Client: The target is a DUF433 domain-containing protein from Actinomycetota.

Target sequence: MSTHSGSIQRSFRLSRRTADLLDEASDASGETRNALTDRLLGEAVRTDRHPLIRFRSSEDGRREPWLIGTRLRVRQVITTVRAHGGDIDIASEYLGTAPTNVRAAVDYVADFGDEIERDIERAHEIERREKERWERGRAALT

Starting minibinder sequence: MTEEEAQDTREFVVILQNYKVALEFYIETLGPDDDTYAETEWIVEPTEEVIADLQANLDEFDS

Backbone model:
């Protein structure tokens, strides 16, 4: 028995007011109430452990970690650090952000690397699809 | 509620209280025209209500 279950149940009562507020937030985000609650708690745990990281919605509605006070996603910082041979100071200078922010992204990947790899993979797939879409548009003009 | 579940709940309450403080501070760093401002502000009240509900469960368990 080495396989993890996909979820576990925890039970607590919510007041009607709290349930109504979660329903409002759920409607606005398009998430079910269970998914929203799981996300709120999951983001809270991650932010408590990594205080320079905040979560923001991307244009496709997915949540991903960002460095507080910047326009930098953790995946962008990690991609840049890798492109510069793991040199935090060079990456920091290239990105125009403090080395503390770059270290914060590296620390986050130490705990949640698999999630960031998925974020990187999604970003590459989006880029590939947009390049193909652009190429089809150009072909139609010729 | 078991004693283990109560302890998990206590830990979650602390984490959520810290999260709420962090959200309020983050809102102060955003300009009101930032696209993220309203998104972040909308999360604070649900977070407060979850904290209150978890604390009520703990009060019942501890009573």
């Amino acid at each position: 028995m080495s396989t993890h279950s996909g979820s576990i149940q925890r039970s607590f009562r919510l007041s009607r007011r709290t349930a109504d507020l979660l329903d409002e937030a759920s409607d606005a985000s398009g998430e079910t109430r269970n998914a929203l609650t799981d996300r709120l708690l999951g983001e809270a745990v991650r932010t408590d452990r990594h205080p320079l990281i905040r979560f923001r919605s991307s244009e496709d509605g997915r949540r991903e970690p960002w460095l507080i006070g910047t326009r930098l996603r953790v995946r962008q910082v990690i991609t840049t650090v890798r492109a510069h041979g793991g040199d935090i100071d060079i990456a920091s200078e290239y990105l125009g952000t403090a080395p503390t922010n770059v270290r914060a992204a590296v620390d986050y990947v130490a705990d949640f690397g698999d999630e960031i790899e998925r974020d990187i993979e999604r970003a590459h797939e989006i880029e590939r699809r947009e390049k193909e879409r652009w190429e089809r548009g150009r072909a139609a003009l010729t | 509620m078991t004693e283990e579940e109560a302890q998990d709940t206590r830990e979650f309450v602390v984490i959520l209280q810290n999260y709420k403080v962090a959200l309020e501070f983050y809102i102060e760093t955003l300009g009101p025209d930032d696209d993220t401002y309203a998104e972040t502000e909308w999360i604070v009240e649900p977070t407060e209500e979850v904290i209150a509900d978890l604390q009520a469960n703990l009060d019942e368990f501890d009573s």

Consultant: All structures and binding outcomes here are computed predictions, not measurements.

Client: Were the binder to carry E45V, how would it fare against the starting design?

Consultant: Likely worse, so the start remains the current lead. The edit replaces an acid on the binder's second helix with a small hydrophobic side chain. Neither design docks reliably, so there are no contacts to explain the drop.

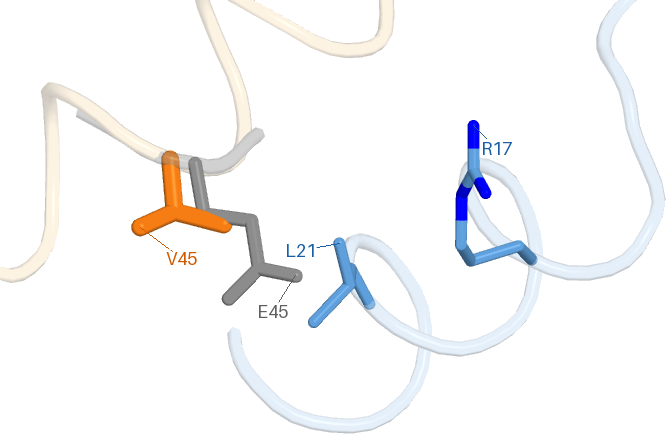
Binder edit E45V with target R17 and L21, showing the old side chain in gray, the new one in orange and target residues in blue. Throughout, dashed lines are the polar contacts of just the one model drawn; some don't hold up in repeat predictions, and the text doesn't count them.

Client: Would a variant with L54G and N57D bind better or worse than the current lead?

Consultant: Worse, by prediction. Again, neither design has a trustworthy placement on the target. Glycine may loosen the second helix, but its effect can't be separated from that of the new acid.

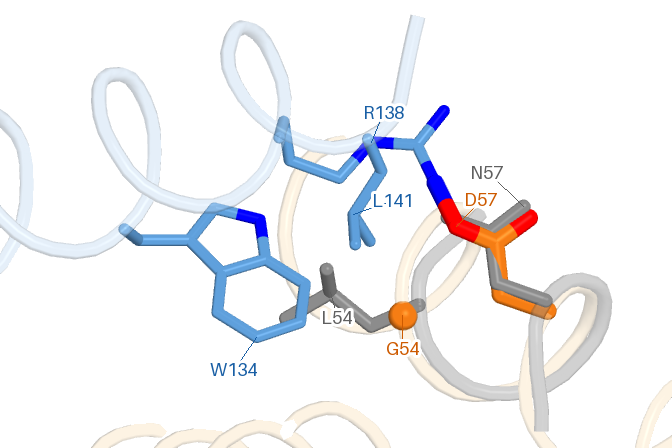
Binder edits L54G and N57D with target W134, R138 and L141, the old binder overlaid on the new pose.

Client: Does the P46L variant bind less or more avidly?

Consultant: Far more avidly in the model, and it becomes the current lead. The binder now settles into a definite position, with its L46 against target L21, L22 and L40. Proline lacks the backbone hydrogen that a helix uses for bonding, so leucine plausibly both steadies the second helix and covers a hydrophobic patch.

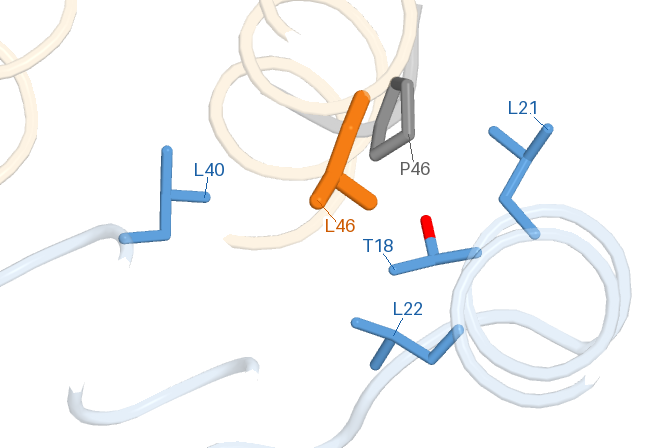
Binder edit P46L with target T18, L21, L22 and L40.

Client: Does E39P weaken binding?

Consultant: Yes, it is predicted to. Binder E39 hydrogen-bonds to target S57 and forms a salt bridge with R63, both on strands. Proline keeps no lasting contact there and may also distort the second helix.

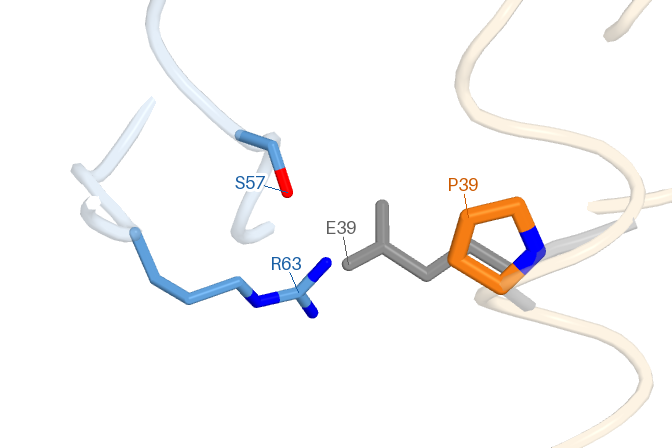
Binder edit E39P with target S57 and R63.

Client: Would W42F disrupt binding?

Consultant: No, it enhances predicted binding and joins the current lead. Binder W42 rests against L21 and A25 on a target helix. Phenylalanine keeps both and adds E24, which suggests that the smaller ring sits more comfortably on this surface.

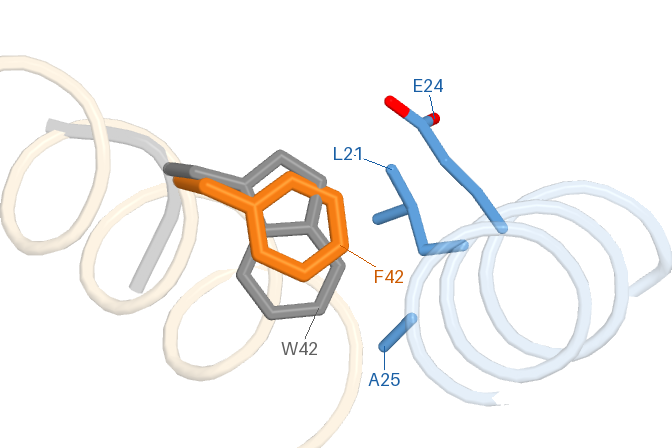
Binder edit W42F with target L21, E24 and A25.

Client: How would the binder fare with F42L and N57Q?

Consultant: Likely worse than the current lead. Binder L42 still meets target E24 and A25 but loses L21. Binder Q57, like the asparagine, lies against target R13 and hydrogen-bonds to its backbone. The visible loss is at position 42, though either edit could be responsible.

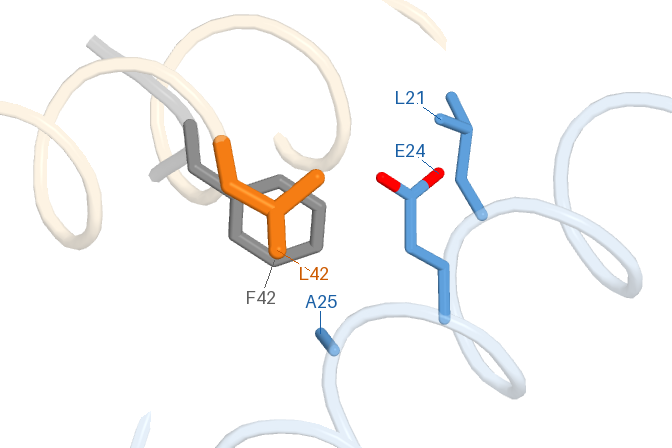
Binder edit F42L with target L21, E24 and A25.

Client: Would F12W with L16I bind better or worse?

Consultant: Neither; the prediction is about the same, and the current lead stays. On the binder's first helix, F12 has no consistent partner, whereas tryptophan reaches target R10, L41 and V45. Binder L16 touches target L40 and L41, while isoleucine keeps only L41. Other binder residues also gain or lose contact with L40, so the changes may cancel.

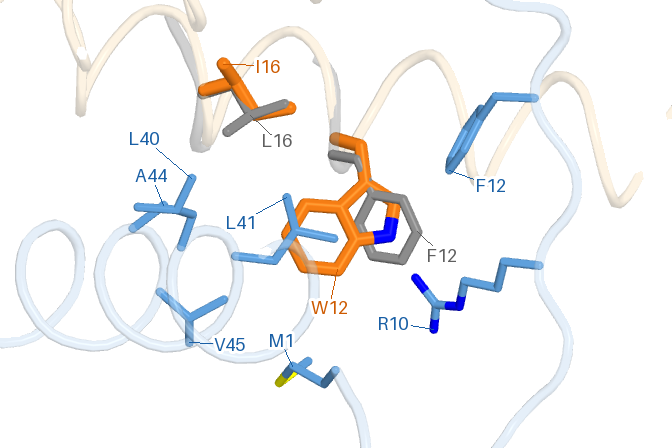
Binder edits F12W and L16I with target residues including R10, L40, L41 and V45.

Client: On the current lead, does E45V make binding less or more avid?

Consultant: About equally avid, as modelled, so it isn't kept. Binder E45 forms a salt bridge with target R17 and leans on L21. Valine retains only the L21 contact, which suggests that this bridge adds little overall.

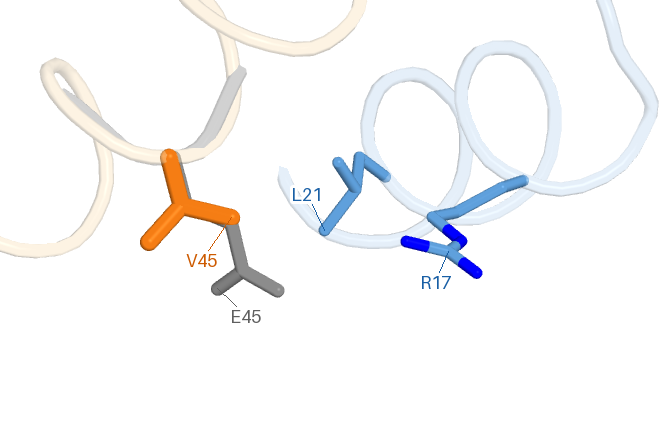
Binder edit E45V with target R17 and L21.

Client: Does E49L weaken binding?

Consultant: Yes, computed binding is weaker. Binder E49 lies against target R17, T18 and L21, and its backbone hydrogen-bonds to T18. Leucine touches the same residues but loses that bond, perhaps because the helix sits a little differently.

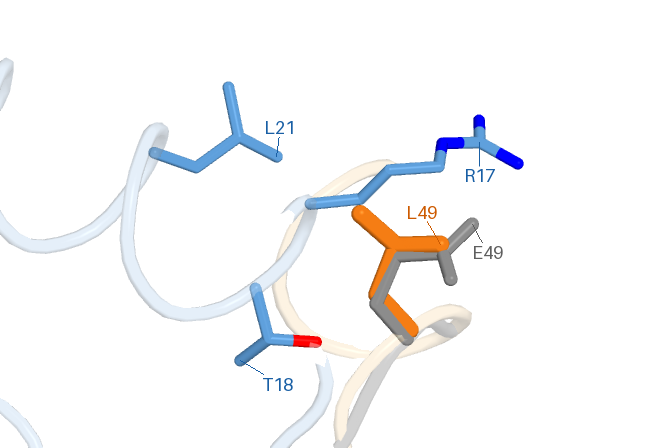
Binder edit E49L with target R17, T18 and L21.

Client: Would F42R disrupt binding?

Consultant: No, predicted binding looks undisturbed, though the current lead keeps F42. Arginine gives up the ring's contacts with target L21, E24 and A25 and finds no stable replacement. The contacts don't explain the tie, but it argues against a strict need for a ring here.

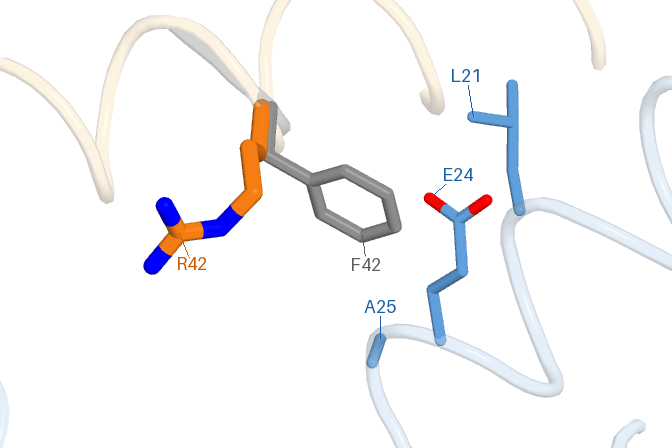
Binder edit F42R with target L21, E24 and A25.

Client: Were the binder to carry E39D and D53F, how would it fare?

Consultant: Likely far worse, and the variant no longer docks reliably. In the current lead, E39 engages target S57 and R63, while D53 sits against target L14 and S15 and hydrogen-bonds to S15 and T18. Aspartate may be too short at 39, and phenylalanine's ring can't form those hydrogen bonds at 53. The pair doesn't reveal which matters more.

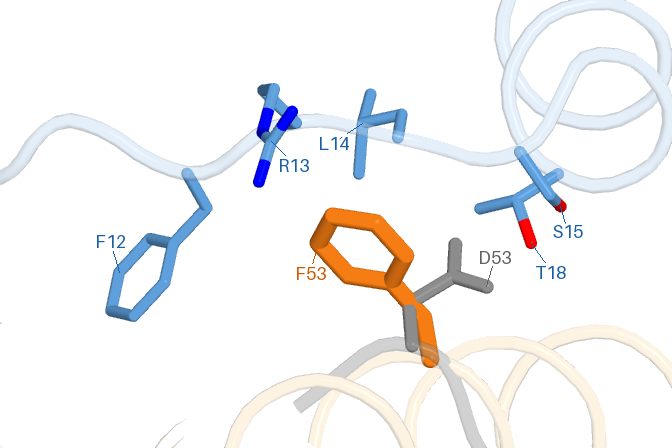
Binder edit D53F with target F12, R13, L14, S15 and T18.

Client: Would Y19A with L46Y bind better or worse?

Consultant: Far worse in the prediction, with no dependable placement on the target. Binder Y19 covers target L40, E43, A44 and T47 and hydrogen-bonds to E43, a reach that alanine can't match. Tyrosine at 46 meanwhile brings a polar hydroxyl to the target's leucine patch. Either change, or both, could unseat the binder.

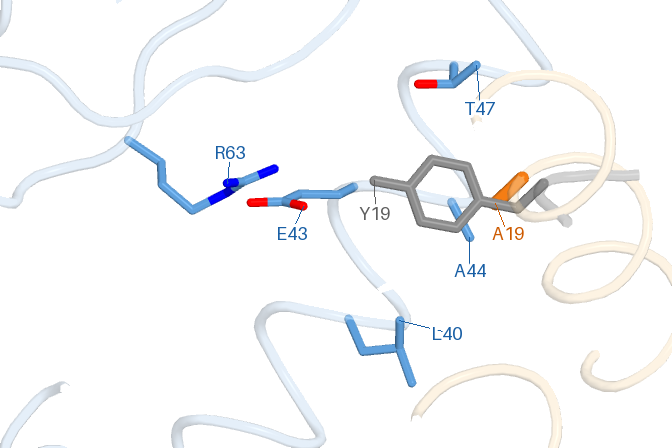
Binder edit Y19A with target L40, E43, A44, T47 and R63, the variant overlaid on the earlier design's pose.

Client: Does the L46W variant bind less or more avidly?

Consultant: About equally, by prediction, so L46 stays. Tryptophan keeps target L21, L22 and L40, adds T18 and L41, and hydrogen-bonds to the T18 backbone. Elsewhere, binder I15 trades target A44 and V45 for D48. The patch seems to have room for a large ring, but the extra contacts bring no clear benefit.

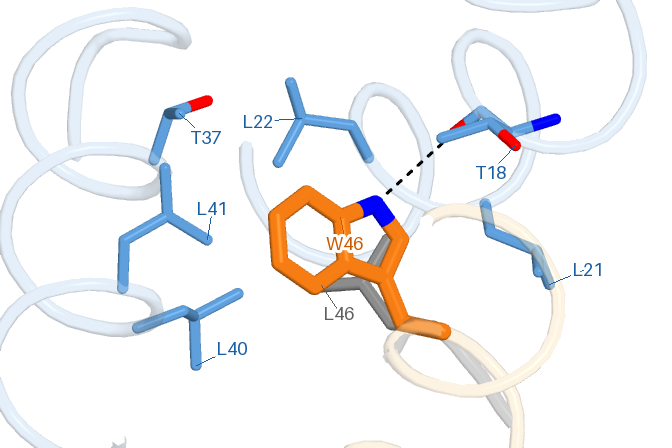
Binder edit L46W with target T18, L21, L22, T37, L40 and L41.

Client: Do F12N and T36A together weaken binding?

Consultant: No, they strengthen it in the model, and both enter the current lead. Binder N12 meets target L41, where phenylalanine has no regular contact. Binder A36 still touches target R56, without threonine's hydrogen bond. Binder T29 also gains contact with target I68, while binder D8 loses its salt bridge to target R10. The smaller side chains may let the helices settle better, but neither edit can be credited alone.

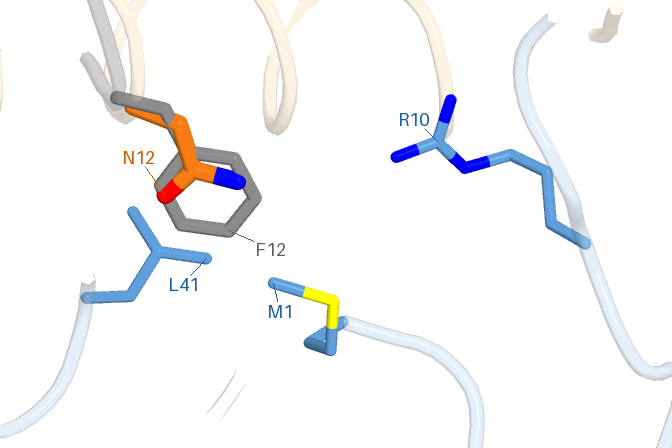
Binder edit F12N with target M1, R10 and L41.

Client: Would A36V disrupt binding?

Consultant: Yes, predicted binding suffers. Valine touches target R56 as alanine does, but binder A22 loses its backbone hydrogen bond to target R54, and binder T29 parts from target I68. Binder I43 does gain target R63. A branched side chain at 36 may nudge the first helix out of place.

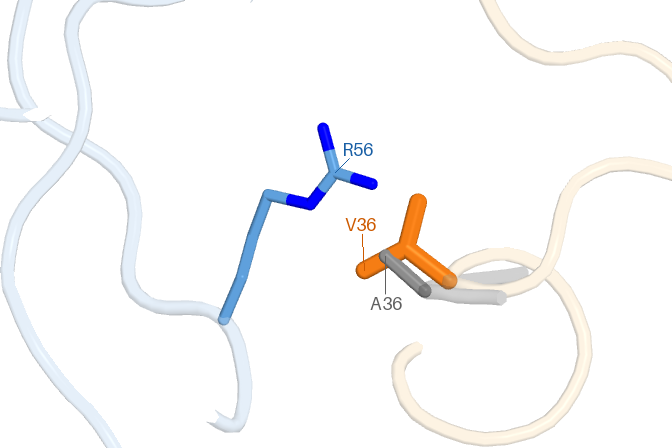
Binder edit A36V with target R56.

Client: How would a variant with V50M and D53W fare?

Consultant: Likely on par with the current lead, which stays. Binder M50 keeps valine's contact with target L40 and adds R33. Binder W53 abandons aspartate's hydrogen bonds to target S15 and T18 and lies against R33 and N34 instead. The whole binder shifts, so new packing may be compensating for the lost polar contacts.

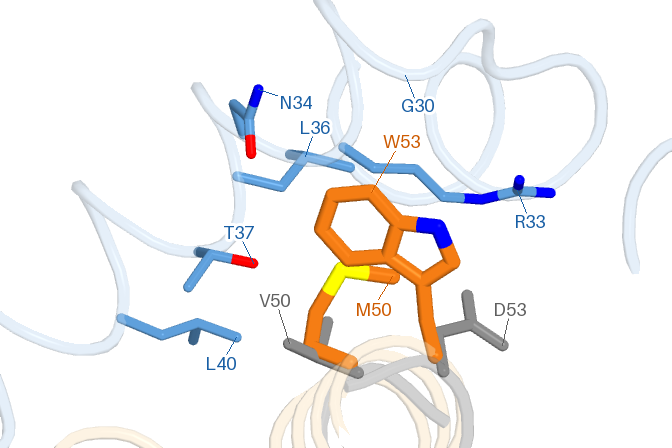
Binder edits V50M and D53W with target residues including R33, N34 and L40, the old binder overlaid on the new pose.

Client: Would E39Q with E49D bind better or worse?

Consultant: It is expected to bind worse. Binder Q39 keeps the hydrogen bond to the backbone of target S57, but loses the one to its side chain and the salt bridge with R63. Binder D49 preserves what E49 does in the current lead, including a salt bridge with target R17. That points toward the lost charge at 39, although the pair doesn't isolate it.

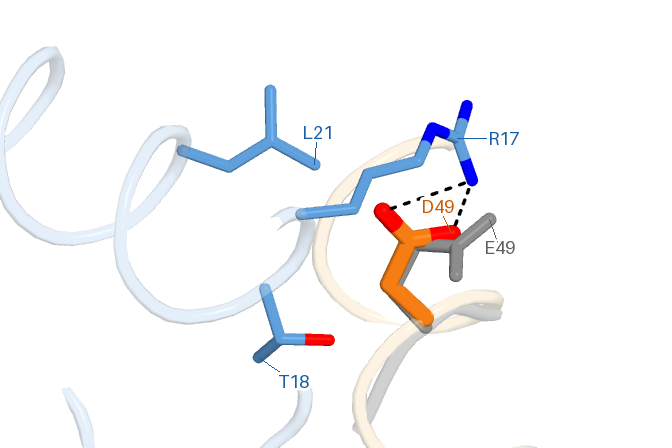
Binder edit E49D with target R17, T18 and L21.

Client: With N12 and A36 in the binder, does the E45V variant bind less or more avidly?

Consultant: Equally avidly, as far as the prediction shows, and E45 stays. Valine again keeps target L21 and gives up the salt bridge with R17, so that bridge looks dispensable in this setting too.

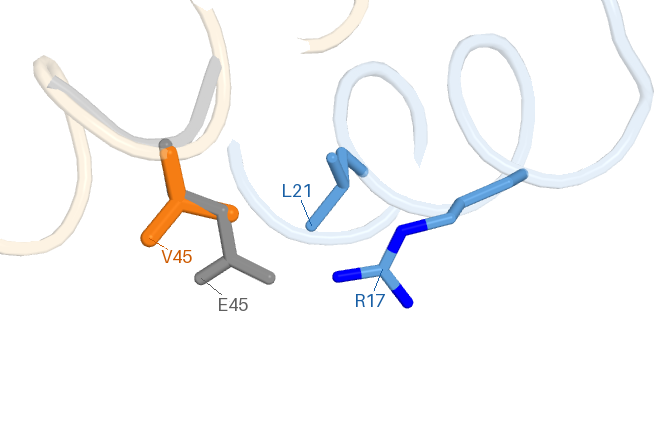
Binder edit E45V with target R17 and L21.

Client: Do D8Q and E49A weaken binding?

Consultant: No, they strengthen predicted binding, and both are carried forward. Binder D8 has no stable partner in the current lead, and glutamine only grazes target H4. Binder A49 keeps target R17 and T18 and the backbone hydrogen bond to T18, while losing L21 and the salt bridge with R17. Farther along, binder D53 gains contact with target F12, and binder N57 with target R13. Alanine may let this end of the helix sit closer, but its share can't be separated from that of D8Q.

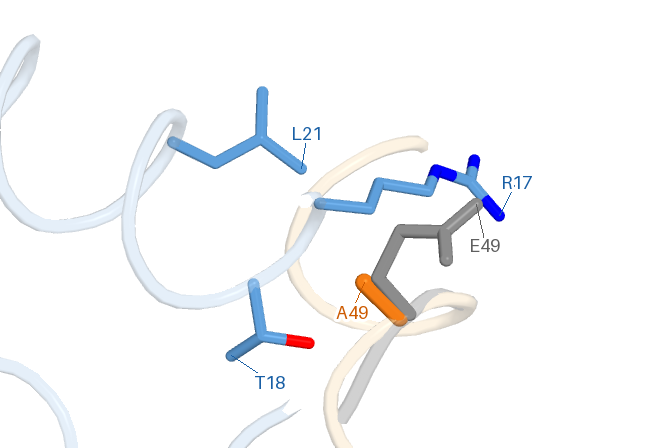
Binder edit E49A with target R17, T18 and L21.

Client: Which design is best overall?

Consultant: That last variant, which carries D8Q, F12N, T36A, W42F, P46L and E49A. It is predicted to bind far better than the start, with a confidently modelled interface.

Its sequence: MTEEEAQQTRENVVILQNYKVALEFYIETLGPDDDAYAETEFIVELTEAVIADLQANLDEFDS

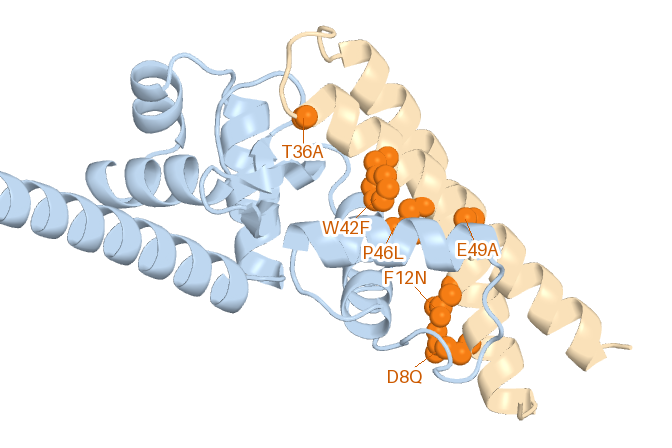
The whole final complex, with the target in pale blue, the binder in pale orange and side chains that differ from the start as orange spheres.

Client: So what does this target want from a binder?

Consultant: The predictions favor a hydrophobic center with polar anchors on either side. At the center, binder position 46 wants a helix-friendly hydrophobic side chain against target L21, L22 and L40. Leucine is enough, and tryptophan does about as well. From the first helix, binder I15, L16 and Y19 cover the target helix running from L40 to T47, with Y19 hydrogen-bonding to E43.

On one side, the predictions favor glutamate at binder position 39, with the length and charge to engage target S57 and R63. On the other, binder D53 hydrogen-bonds to target S15 and T18, and binder N57 to the backbone of target R13. D53W with V50M offers a comparable alternative in a shifted pose.

Among the supporting binder positions, phenylalanine is favored over tryptophan at 42, though arginine is tolerated. Alanine suits 36 and 49, in the company of N12 and Q8 respectively. Salt bridges from binder 45 or 49 to target R17 look optional.

The predictions disfavor proline at binder 39 or 46, valine at 36 and leucine at 49. The steepest losses come from E39D with D53F and from Y19A with L46Y, each of which alters two well-connected positions at once. Extra contacts from bulkier side chains don't by themselves improve predicted binding.